The target was a toxin glutamine deamidase domain-containing protein from an unclassified Streptomyces, possibly a single domain of it.

Target sequence: MAGRNPNSVSGADRPLTRAEVSAITGLPWRKVGGLNVIVNNPLQWGPGARGIVGAWPSKGVGHYFNVANIDGKVVFLDFQSGKANPAATRYRHYYLIRTN

Starting nanobody, numbered sequentially along the chain: DVQLVESGGGLVQPGGSLRLSCAASGDTFSILRMGWYRQAPGKQRELVATISLGGITNYADSVKGRFTISRDNAKNTVYLQMNSLRPEDTAVYYCNALSLGPGLRKRDYWGQGTLVTVSS

Co-folded model of the target and the binder:
Amino acid sequence: MAGRNPNSVSGADRPLTRAEVSAITGLPWRKVGGLNVIVNNPLQWGPGARGIVGAWPSKGVGHYFNVANIDGKVVFLDFQSGKANPAATRYRHYYLIRTN
Amino acid sequence: DVQLVESGGGLVQPGGSLRLSCAASGDTFSILRMGWYRQAPGKQRELVATISLGGITNYADSVKGRFTISRDNAKNTVYLQMNSLRPEDTAVYYCNALSLGPGLRKRDYWGQGTLVTVSS
Repeated sequence: MAGRNPNSVSGADRPLTRAEVSAITGLPWRKVGGLNVIVNNPLQWGPGARGIVGAWPSKGVGHYFNVANIDGKVVFLDFQSGKANPAATRYRHYYLIRTN
Repeated sequence: DVQLVESGGGLVQPGGSLRLSCAASGDTFSILRMGWYRQAPGKQRELVATISLGGITNYADSVKGRFTISRDNAKNTVYLQMNSLRPEDTAVYYCNALSLGPGLRKRDYWGQGTLVTVSS
């Protein structure tokens, strides 16, 4: 197998940065004050509203997950399973994109 | 997983028009960008047009001014309006969705393709 070009290109075999997500989507992140805003904004936006959340500890790897208002209830979805409960994990910084 | 269903391909005379549609279903929350690629016999698949969640569009030089990509966010559907078609536009057109997958890595999903033939 020809040497894999580490991290870069076809298939982009690394986590996407916040900047890359914003560039790909064309949507800006908004830094928010905490998880309460991540819950309250989709409630205010109304049923059917969706967003992408970026959450980071003070040091270390960030996490992305989706937030959605489904029939008046805010749910969190990881990108593949929905098993993680982001509210159980402590993060220092939260960012939100509204996707619809 | 994301499923993509294309429609709208067919036979058309040079100078004619077609509109392709691609409906996405499944884990559509993960989609960051959708687009169209095409592959003519004996050639590599090439980009035709993309549209991001925020509405940023990008076109191949060979189709600028003739093709328009658009999206209905409520329906998770993208369209490719193809005008002033030429024989060299003959190809199988594939819908693509770029999404954010496990481990925060990007994933590409592809439809089965729809054939566009431009011929007298």

All structures and effects described here came from computational prediction, and none was confirmed by experiment.

Round 1 applied G54Y+L104Y to the starting design, the first baseline. Gly54 in CDR2 shared a backbone hydrogen bond with target Thr25. Leu104 in CDR3 lay against target Pro15, His63, Tyr64 and Phe79 and bonded backbone to backbone with target Leu16. The variant was predicted to bind worse. Tyr104 kept that bond and added one to the target's Tyr64 backbone, but left Phe79. Tyr54 lost the Thr25 bond, and binder Leu53 came away from target Thr25 and Leu27, so the disturbed CDR2 was a plausible cause.

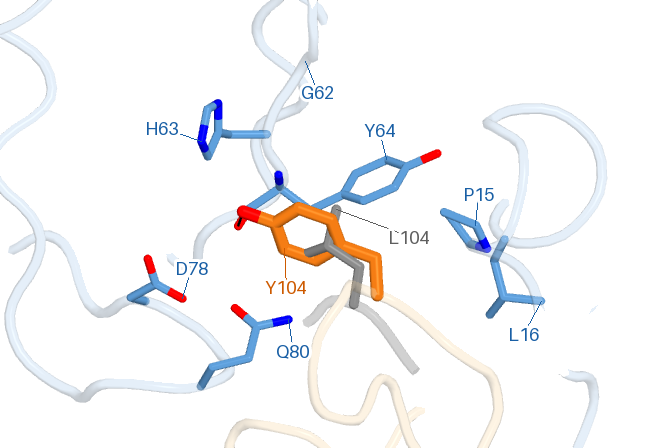
L104Y beside target Pro15, Leu16, His63 and Tyr64, with the old side chain in gray, the new one in orange and target residues in blue. Dashes in these pictures mark polar contacts in a single prediction; a bond that most other predictions lack is treated as absent in the text.

Round 2 tried G54M alone, again replacing the glycine bonded to target Thr25. This design was also predicted to bind worse. Met54 reached target Leu27, Thr99 and Asn100, but the binder moved, the backbone bond disappeared and binder Leu53 lost the same contacts as before. Having no side chain, glycine probably allowed a close backbone approach that was worth more than the added packing.

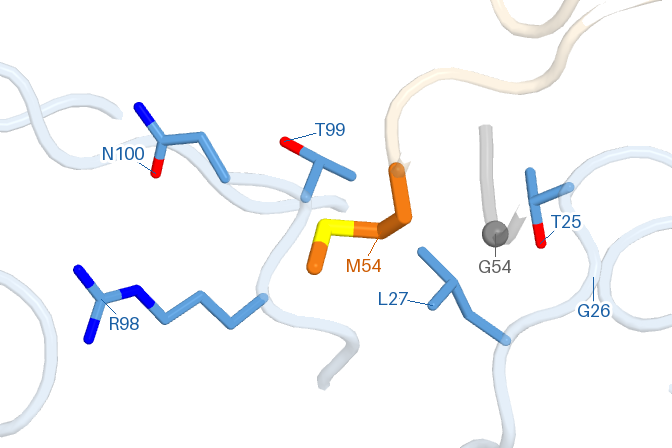
G54M with target Thr25, Leu27, Thr99 and Asn100.

In round 3, F29L+Y109H changed CDR1 and CDR3. Phe29 rested on target Arg50, Asn66, Ala68 and Leu77, with its backbone bonded to Asn66, while Tyr109 had no stable partner. The pair was predicted to bind about as well as the baseline and was not kept. Leu29 retained the bond and the contacts with Arg50 and Leu77, and His109 stayed clear of the target. The aromatic ring at position 29 seemed dispensable.

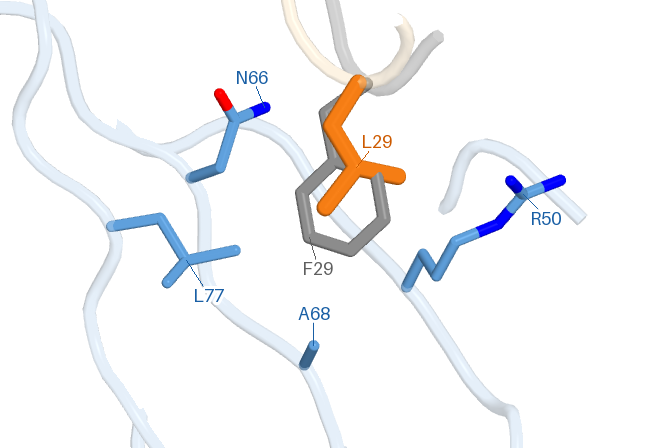
F29L with target Arg50, Asn66, Ala68 and Leu77.

Round 4 combined L32E+G103Y. Leu32 in CDR1 sat against the target's helical Ile24 and Thr25, and Gly103 in CDR3 only grazed target Pro15. The result was predicted to bind far worse, and the binder could not be placed reliably. Pressing a carboxylate against a largely nonpolar patch could have been costly, although there were no contacts to separate the two edits.

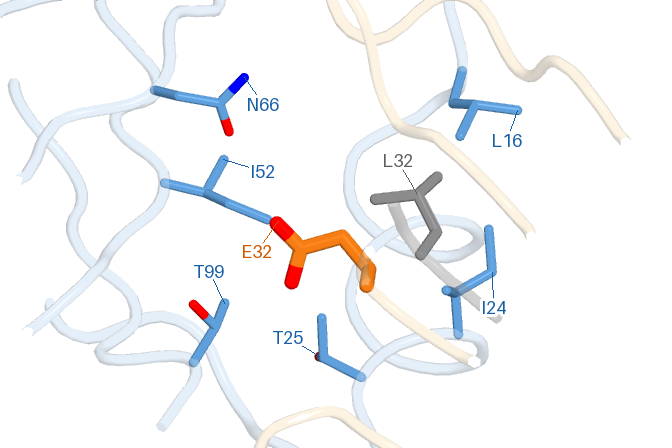
L32E near target Ile24, Thr25 and Ile52.

Round 5 introduced S52P+L100V. Ser52 in CDR2 touched target Thr25 and hydrogen-bonded to its backbone, while Leu100 in CDR3 contacted target Leu16, Tyr64 and Phe79. Predicted to bind better, this design became the baseline. The binder settled into a different position, with Pro52 against Thr25 but unbonded, and Val100 keeping only Leu16. These reduced contacts did not explain the gain. Proline may have stiffened CDR2, or the smaller valine may have eased the fit.

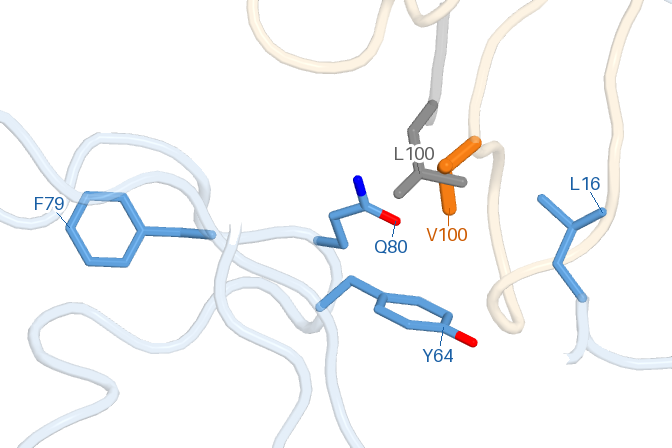
L100V with target Leu16, Tyr64, Phe79 and Gln80.

Round 6 made two CDR3 edits, K106R+D108K. Lys106 lay along target Ser10 and Leu16, and Asp108 hydrogen-bonded to Ser10. Together they were predicted to bind worse. Arg106 kept only Leu16, and Lys108 bonded to Ser10 through the backbone. Reversing the charge at position 108 added to an already basic stretch of the binder, which may have unsettled the loop.

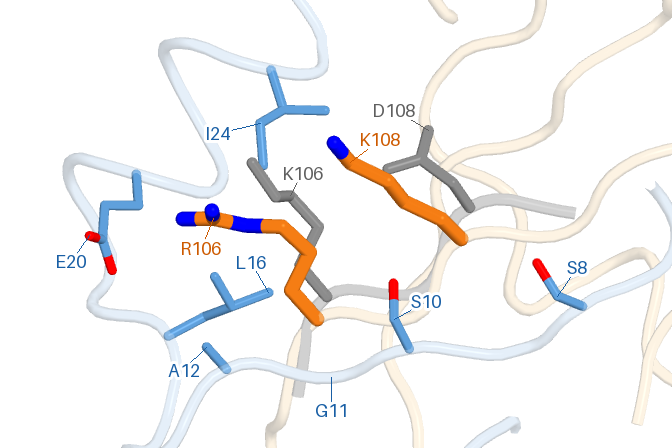
K106R+D108K near target Ser8, Ser10 and Leu16.

G101Y+G103S, in round 7, replaced two CDR3 glycines that lightly brushed target Gln80 and Pro15, respectively. The design was predicted to bind worse. Neither new side chain found a firm contact, and as the binder shifted, its Pro102 met target Gln80 while its Leu104 left target Pro15. One or both glycines may have been needed to shape the turn.

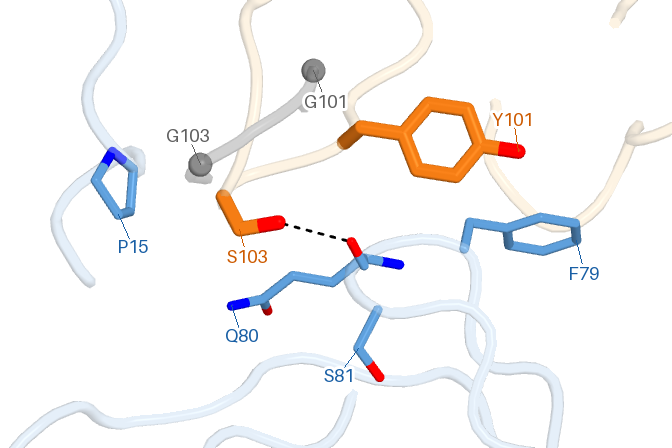
G101Y+G103S near target Pro15, Phe79 and Gln80.

Round 8 tested L98A+Y109L in CDR3, where Leu98 leaned on target Ile24 and Tyr109 still lacked a steady contact. The variant was predicted to bind much like the baseline, which stayed in place. Ala98 nearly lost Ile24, but binder Arg33 and Lys106 closed in on it, and Leu109 reached target Val9. These new contacts may have offset the loss.

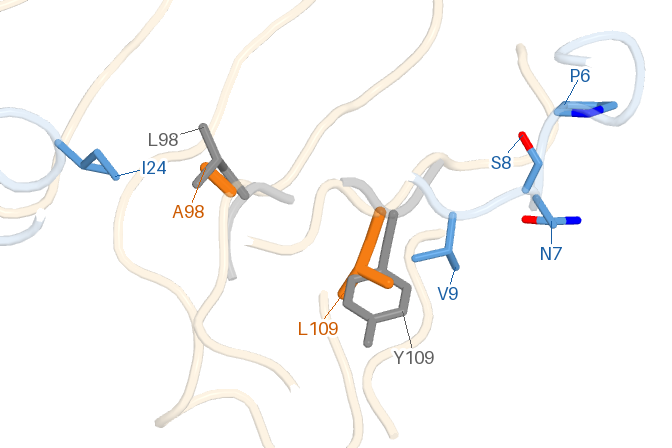
L98A+Y109L with target Val9 and Ile24.

Round 9 paired G54Q+R107S. Gly54 still made its backbone bond to target Thr25, and Arg107 in CDR3 covered target Val9. This combination was predicted to bind far worse and yielded no trustworthy arrangement of the complex. That agreed with the earlier replacements of Gly54, though shortening Arg107 could also have contributed.

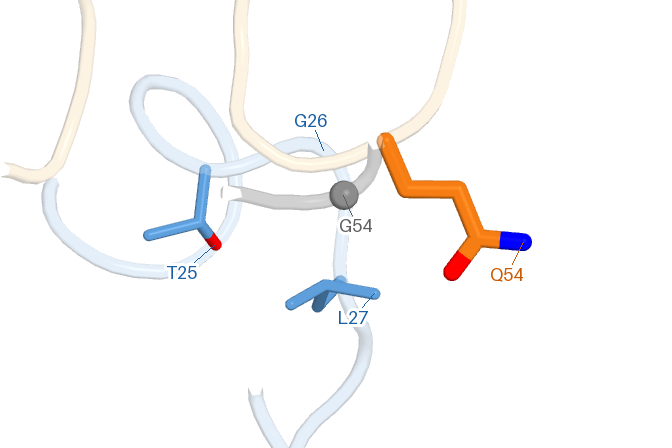
G54Q near target Thr25, Gly26 and Leu27.

In round 10, P52T+G103Y replaced the proline resting on target Thr25 and the glycine at the edge of target Pro15. It was predicted to bind worse. Thr52 restored a hydrogen bond to the target's Thr25 backbone and added contact with Ile24, while Tyr103 remained peripheral. Losing either the proline's rigidity or the glycine's freedom may have outweighed these additions. Since a complex could still be modelled with Tyr103, Glu32 became the likelier source of the trouble in round 4.

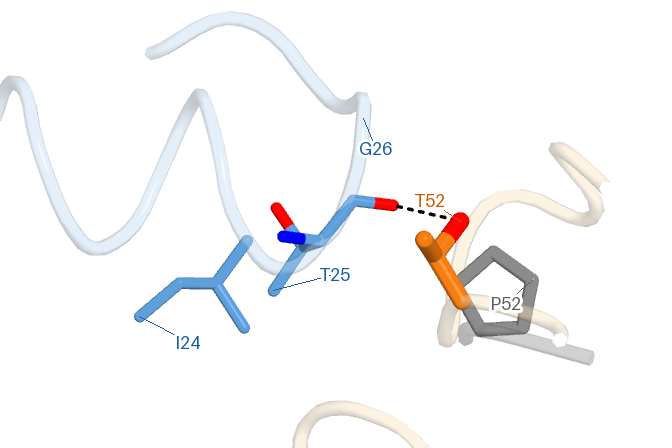
P52T with target Ile24, Thr25 and Gly26.

Round 11 brought L32G+V100F, removing the side chain that met target Ile24 and Thr25 and enlarging the one that met target Leu16. The design was predicted to bind far worse. Gly32 scarcely reached the helix, and the binder shifted, with Phe100 spreading across target Leu16, Val21, Ile24, Thr25 and Ile52. The ring apparently could not stand in for Leu32 from another loop, or its bulk was itself disruptive.

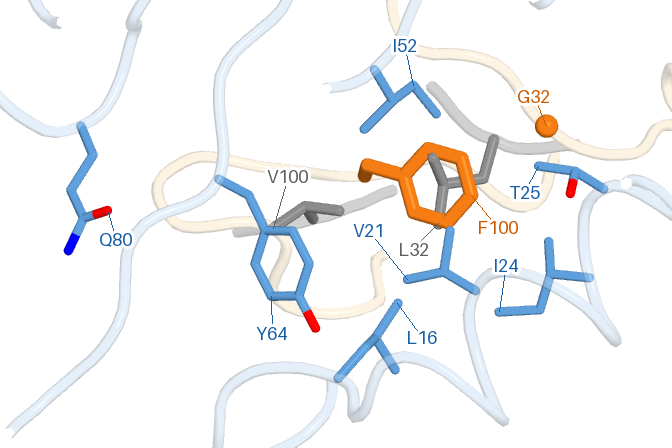
L32G+V100F with target Leu16, Val21, Ile24, Thr25 and Ile52.

Round 12 edited CDR1 with S30R+L32I. Ser30 had only a glancing contact with target Gln80, and Leu32 sat on target Ile24 and Thr25. The pair was predicted to bind far worse. Ile32 kept both partners, and Arg30 merely skimmed target Asn66 and Asp78. The binder moved, however, costing Phe29 its bond to target Asn66 and Arg105 its packing against target Asp13. Either the long arginine or isoleucine's branch near the backbone could have displaced the loop.

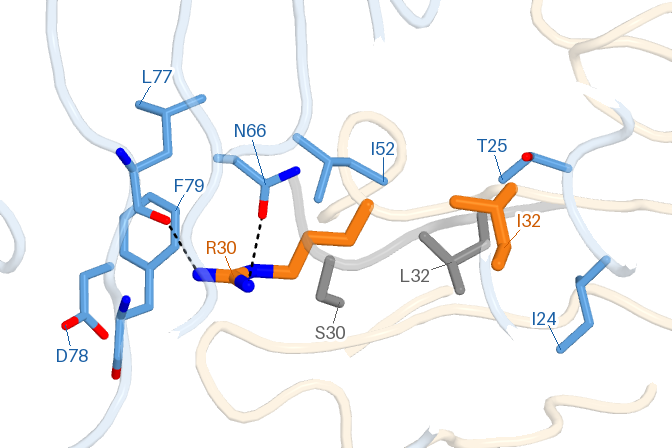
S30R+L32I near target Ile24, Thr25, Asn66 and Asp78.

Round 13 used F29V+K106L. Phe29 contacted target Arg50, Asn66 and Leu77, and Lys106 contacted target Ser10 and Leu16. This variant was predicted to bind worse. Val29 kept its backbone bond to Asn66 but none of the packing, while Leu106 traded Ser10 for target Ile24. Valine may have been too short to pack as leucine had, with no polar group to compensate, but the loss of the lysine could equally have mattered.

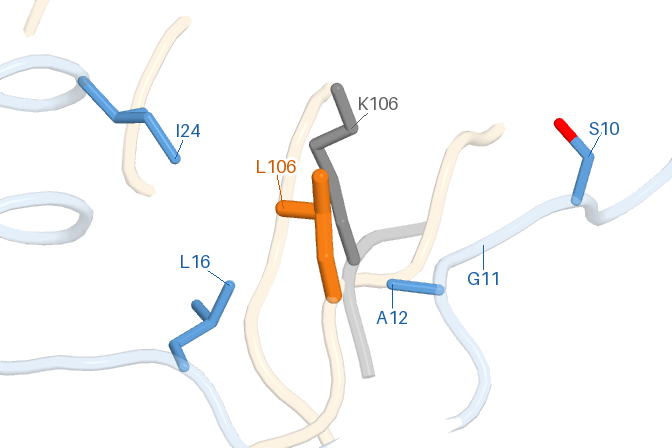
K106L with target Ser10, Leu16 and Ile24.

Round 14 made the single edit L32R at the contact with target Ile24 and Thr25. It was predicted to bind far worse. Arg32 left Ile24, lay against target Thr25, Ile52 and Tyr64, and hydrogen-bonded to target Tyr64 and Asn66. Those bonds probably could not repay the cost of burying a charge and giving up leucine's fit. Here the loss could be traced to position 32 alone.

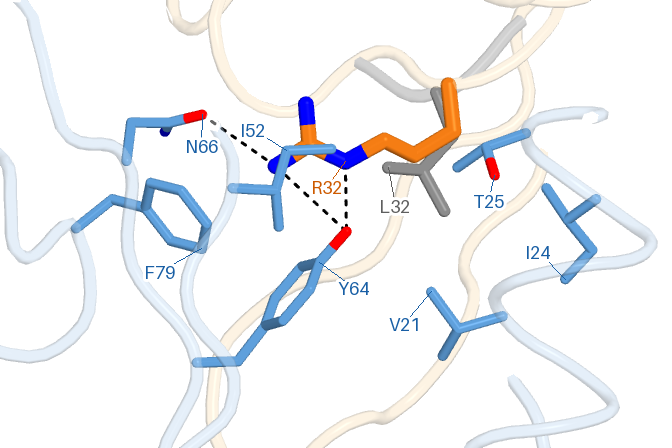
L32R with target Ile24, Thr25, Ile52, Tyr64 and Asn66.

In round 15, L32Y+K106Y put aromatic rings in place of the leucine on target Ile24 and Thr25 and the lysine on target Ser10 and Leu16. The design was predicted to bind far worse, with no dependable placement on the target. Tyr106 may have shared the blame, but every replacement of Leu32 had come with a large loss, suggesting a site selective for both shape and nonpolar character.

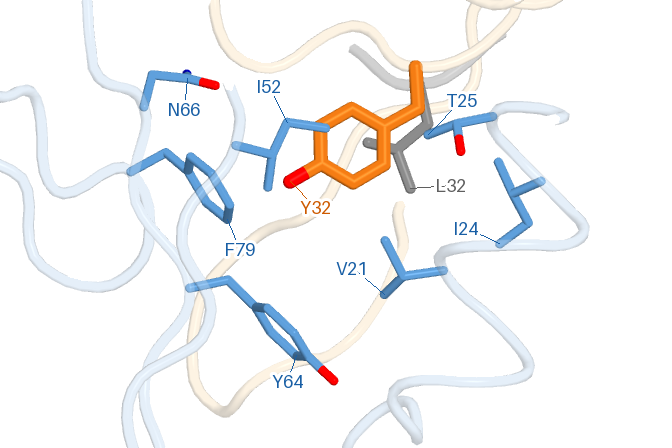
L32Y near target Ile24, Thr25, Ile52 and Tyr64.

Round 16 tested L104H alone. In this baseline Leu104 touched target Pro15, Tyr64 and Gln80 and kept its backbone bond to target Leu16. The histidine design was predicted to bind better and was carried forward. His104 preserved that bond, lay against target His63 and Tyr64, and hydrogen-bonded to His63 and the Tyr64 backbone. A compact polar ring seemed to suit this strand by both packing and bonding. Tyr104 had made the same bond to Tyr64 in round 1, where the Gly54 edit may have masked any benefit.

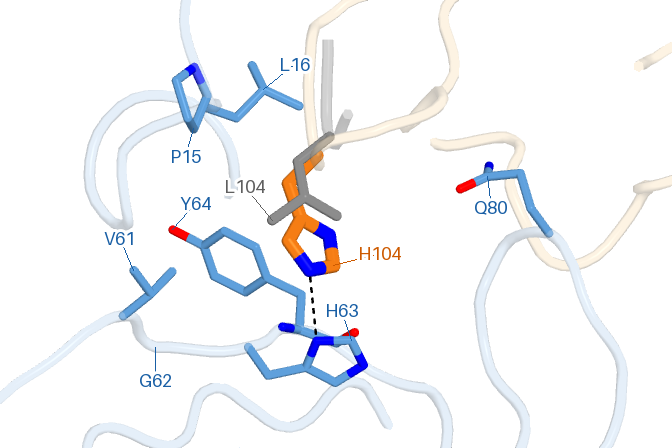
L104H with target Pro15, Leu16, His63 and Tyr64.

Round 17 neutralized a CDR3 charge with D108N, where Asp108 by then only skirted target Ser8 and Ser10. The variant was predicted to bind about equally well and was set aside. Asn108 kept a faint contact with Ser8, suggesting that the negative charge contributed little at this edge.

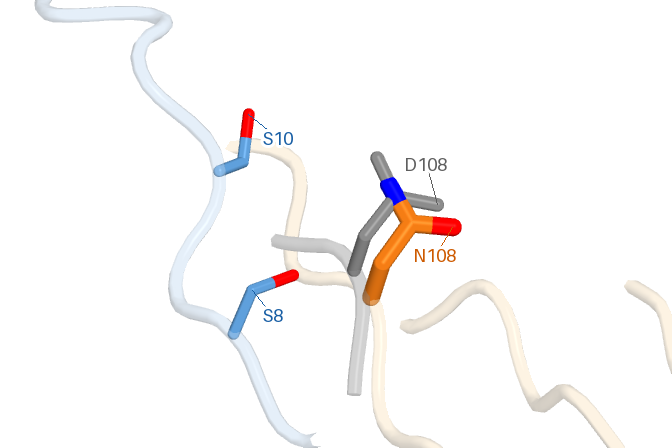
D108N with target Ser8 and Ser10.

Round 18 enlarged two leucines with L53F+L98Y. Leu53 in CDR2 bridged target Thr25 and Thr99, and Leu98 rested on target Ile24. The result was predicted to bind far worse. Phe53 kept Thr99 but lost Thr25, while Tyr98 stayed on Ile24. One or both rings may have been too bulky beside the helix, although the modest contact changes did not account for so large a drop.

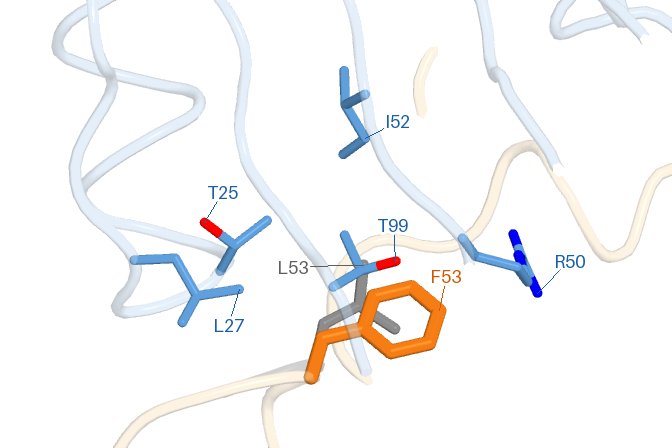
L53F with target Thr25, Leu27 and Thr99.

Round 19 combined F29N+P102R. Phe29 lay against target Arg50, Asn66 and Leu77, and Pro102 in CDR3 against target Gln80. This design was predicted to bind better and replaced the baseline. Asn29 hydrogen-bonded to Arg50 and, through its backbone, to Asn66, while binder Asp27 gained a bond to target Ser81. Arg102 hardly reached Gln80. The new polar network around CDR1 was a plausible reason, though neither edit was tested alone.

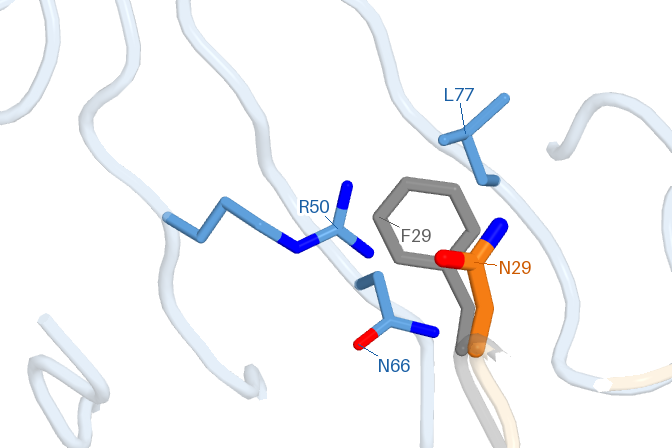
F29N with target Arg50, Asn66 and Leu77.

That design, carrying F29N+S52P+L100V+P102R+L104H, was the best overall. It was predicted to bind far better than the starting nanobody, with a confidently modelled interface.

Final sequence: DVQLVESGGGLVQPGGSLRLSCAASGDTNSILRMGWYRQAPGKQRELVATIPLGGITNYADSVKGRFTISRDNAKNTVYLQMNSLRPEDTAVYYCNALSVGRGHRKRDYWGQGTLVTVSS

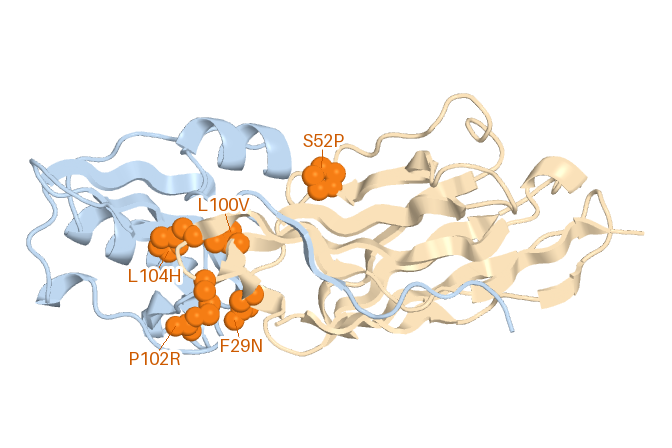
The whole final complex, with the target in pale blue, the binder in pale orange and side chains that differ from the start as orange spheres.

The predictions favored a close fit around the target's Ile24 and Thr25, with binder Leu32 supplying nonpolar packing and Gly54 the backbone bond. Single edits supported keeping both. Pro52 and Leu53 completed this patch, and Val100 supplied a small hydrophobic side chain against target Leu16 and Phe79, though these three were only tested in paired edits.

Elsewhere the predictions favored well-placed polar groups. Binder His104, the only isolated improvement, packed against target Pro15, His63 and Tyr64 in the final model and bonded to the backbones of Leu16 and Tyr64. Binder Asn29 offered a neutral hydrogen-bonding partner for target Arg50 and Asn66. Binder Asp27 bonded to target Ser81, Arg105 formed a salt bridge with target Asp13, and the long side chains of Lys106 and Arg107 covered target Leu16 and Val9.

The changes to avoid were replacing binder Leu32, especially with a charge, and adding a side chain at position 54. Paired edits also argued, less firmly, against aromatic bulk at binder positions 53, 98 and 100 and against replacing Gly101 or Gly103, whereas positions 108 and 109 appeared more tolerant. Extra contacts often came with worse predicted binding when they disturbed existing ones.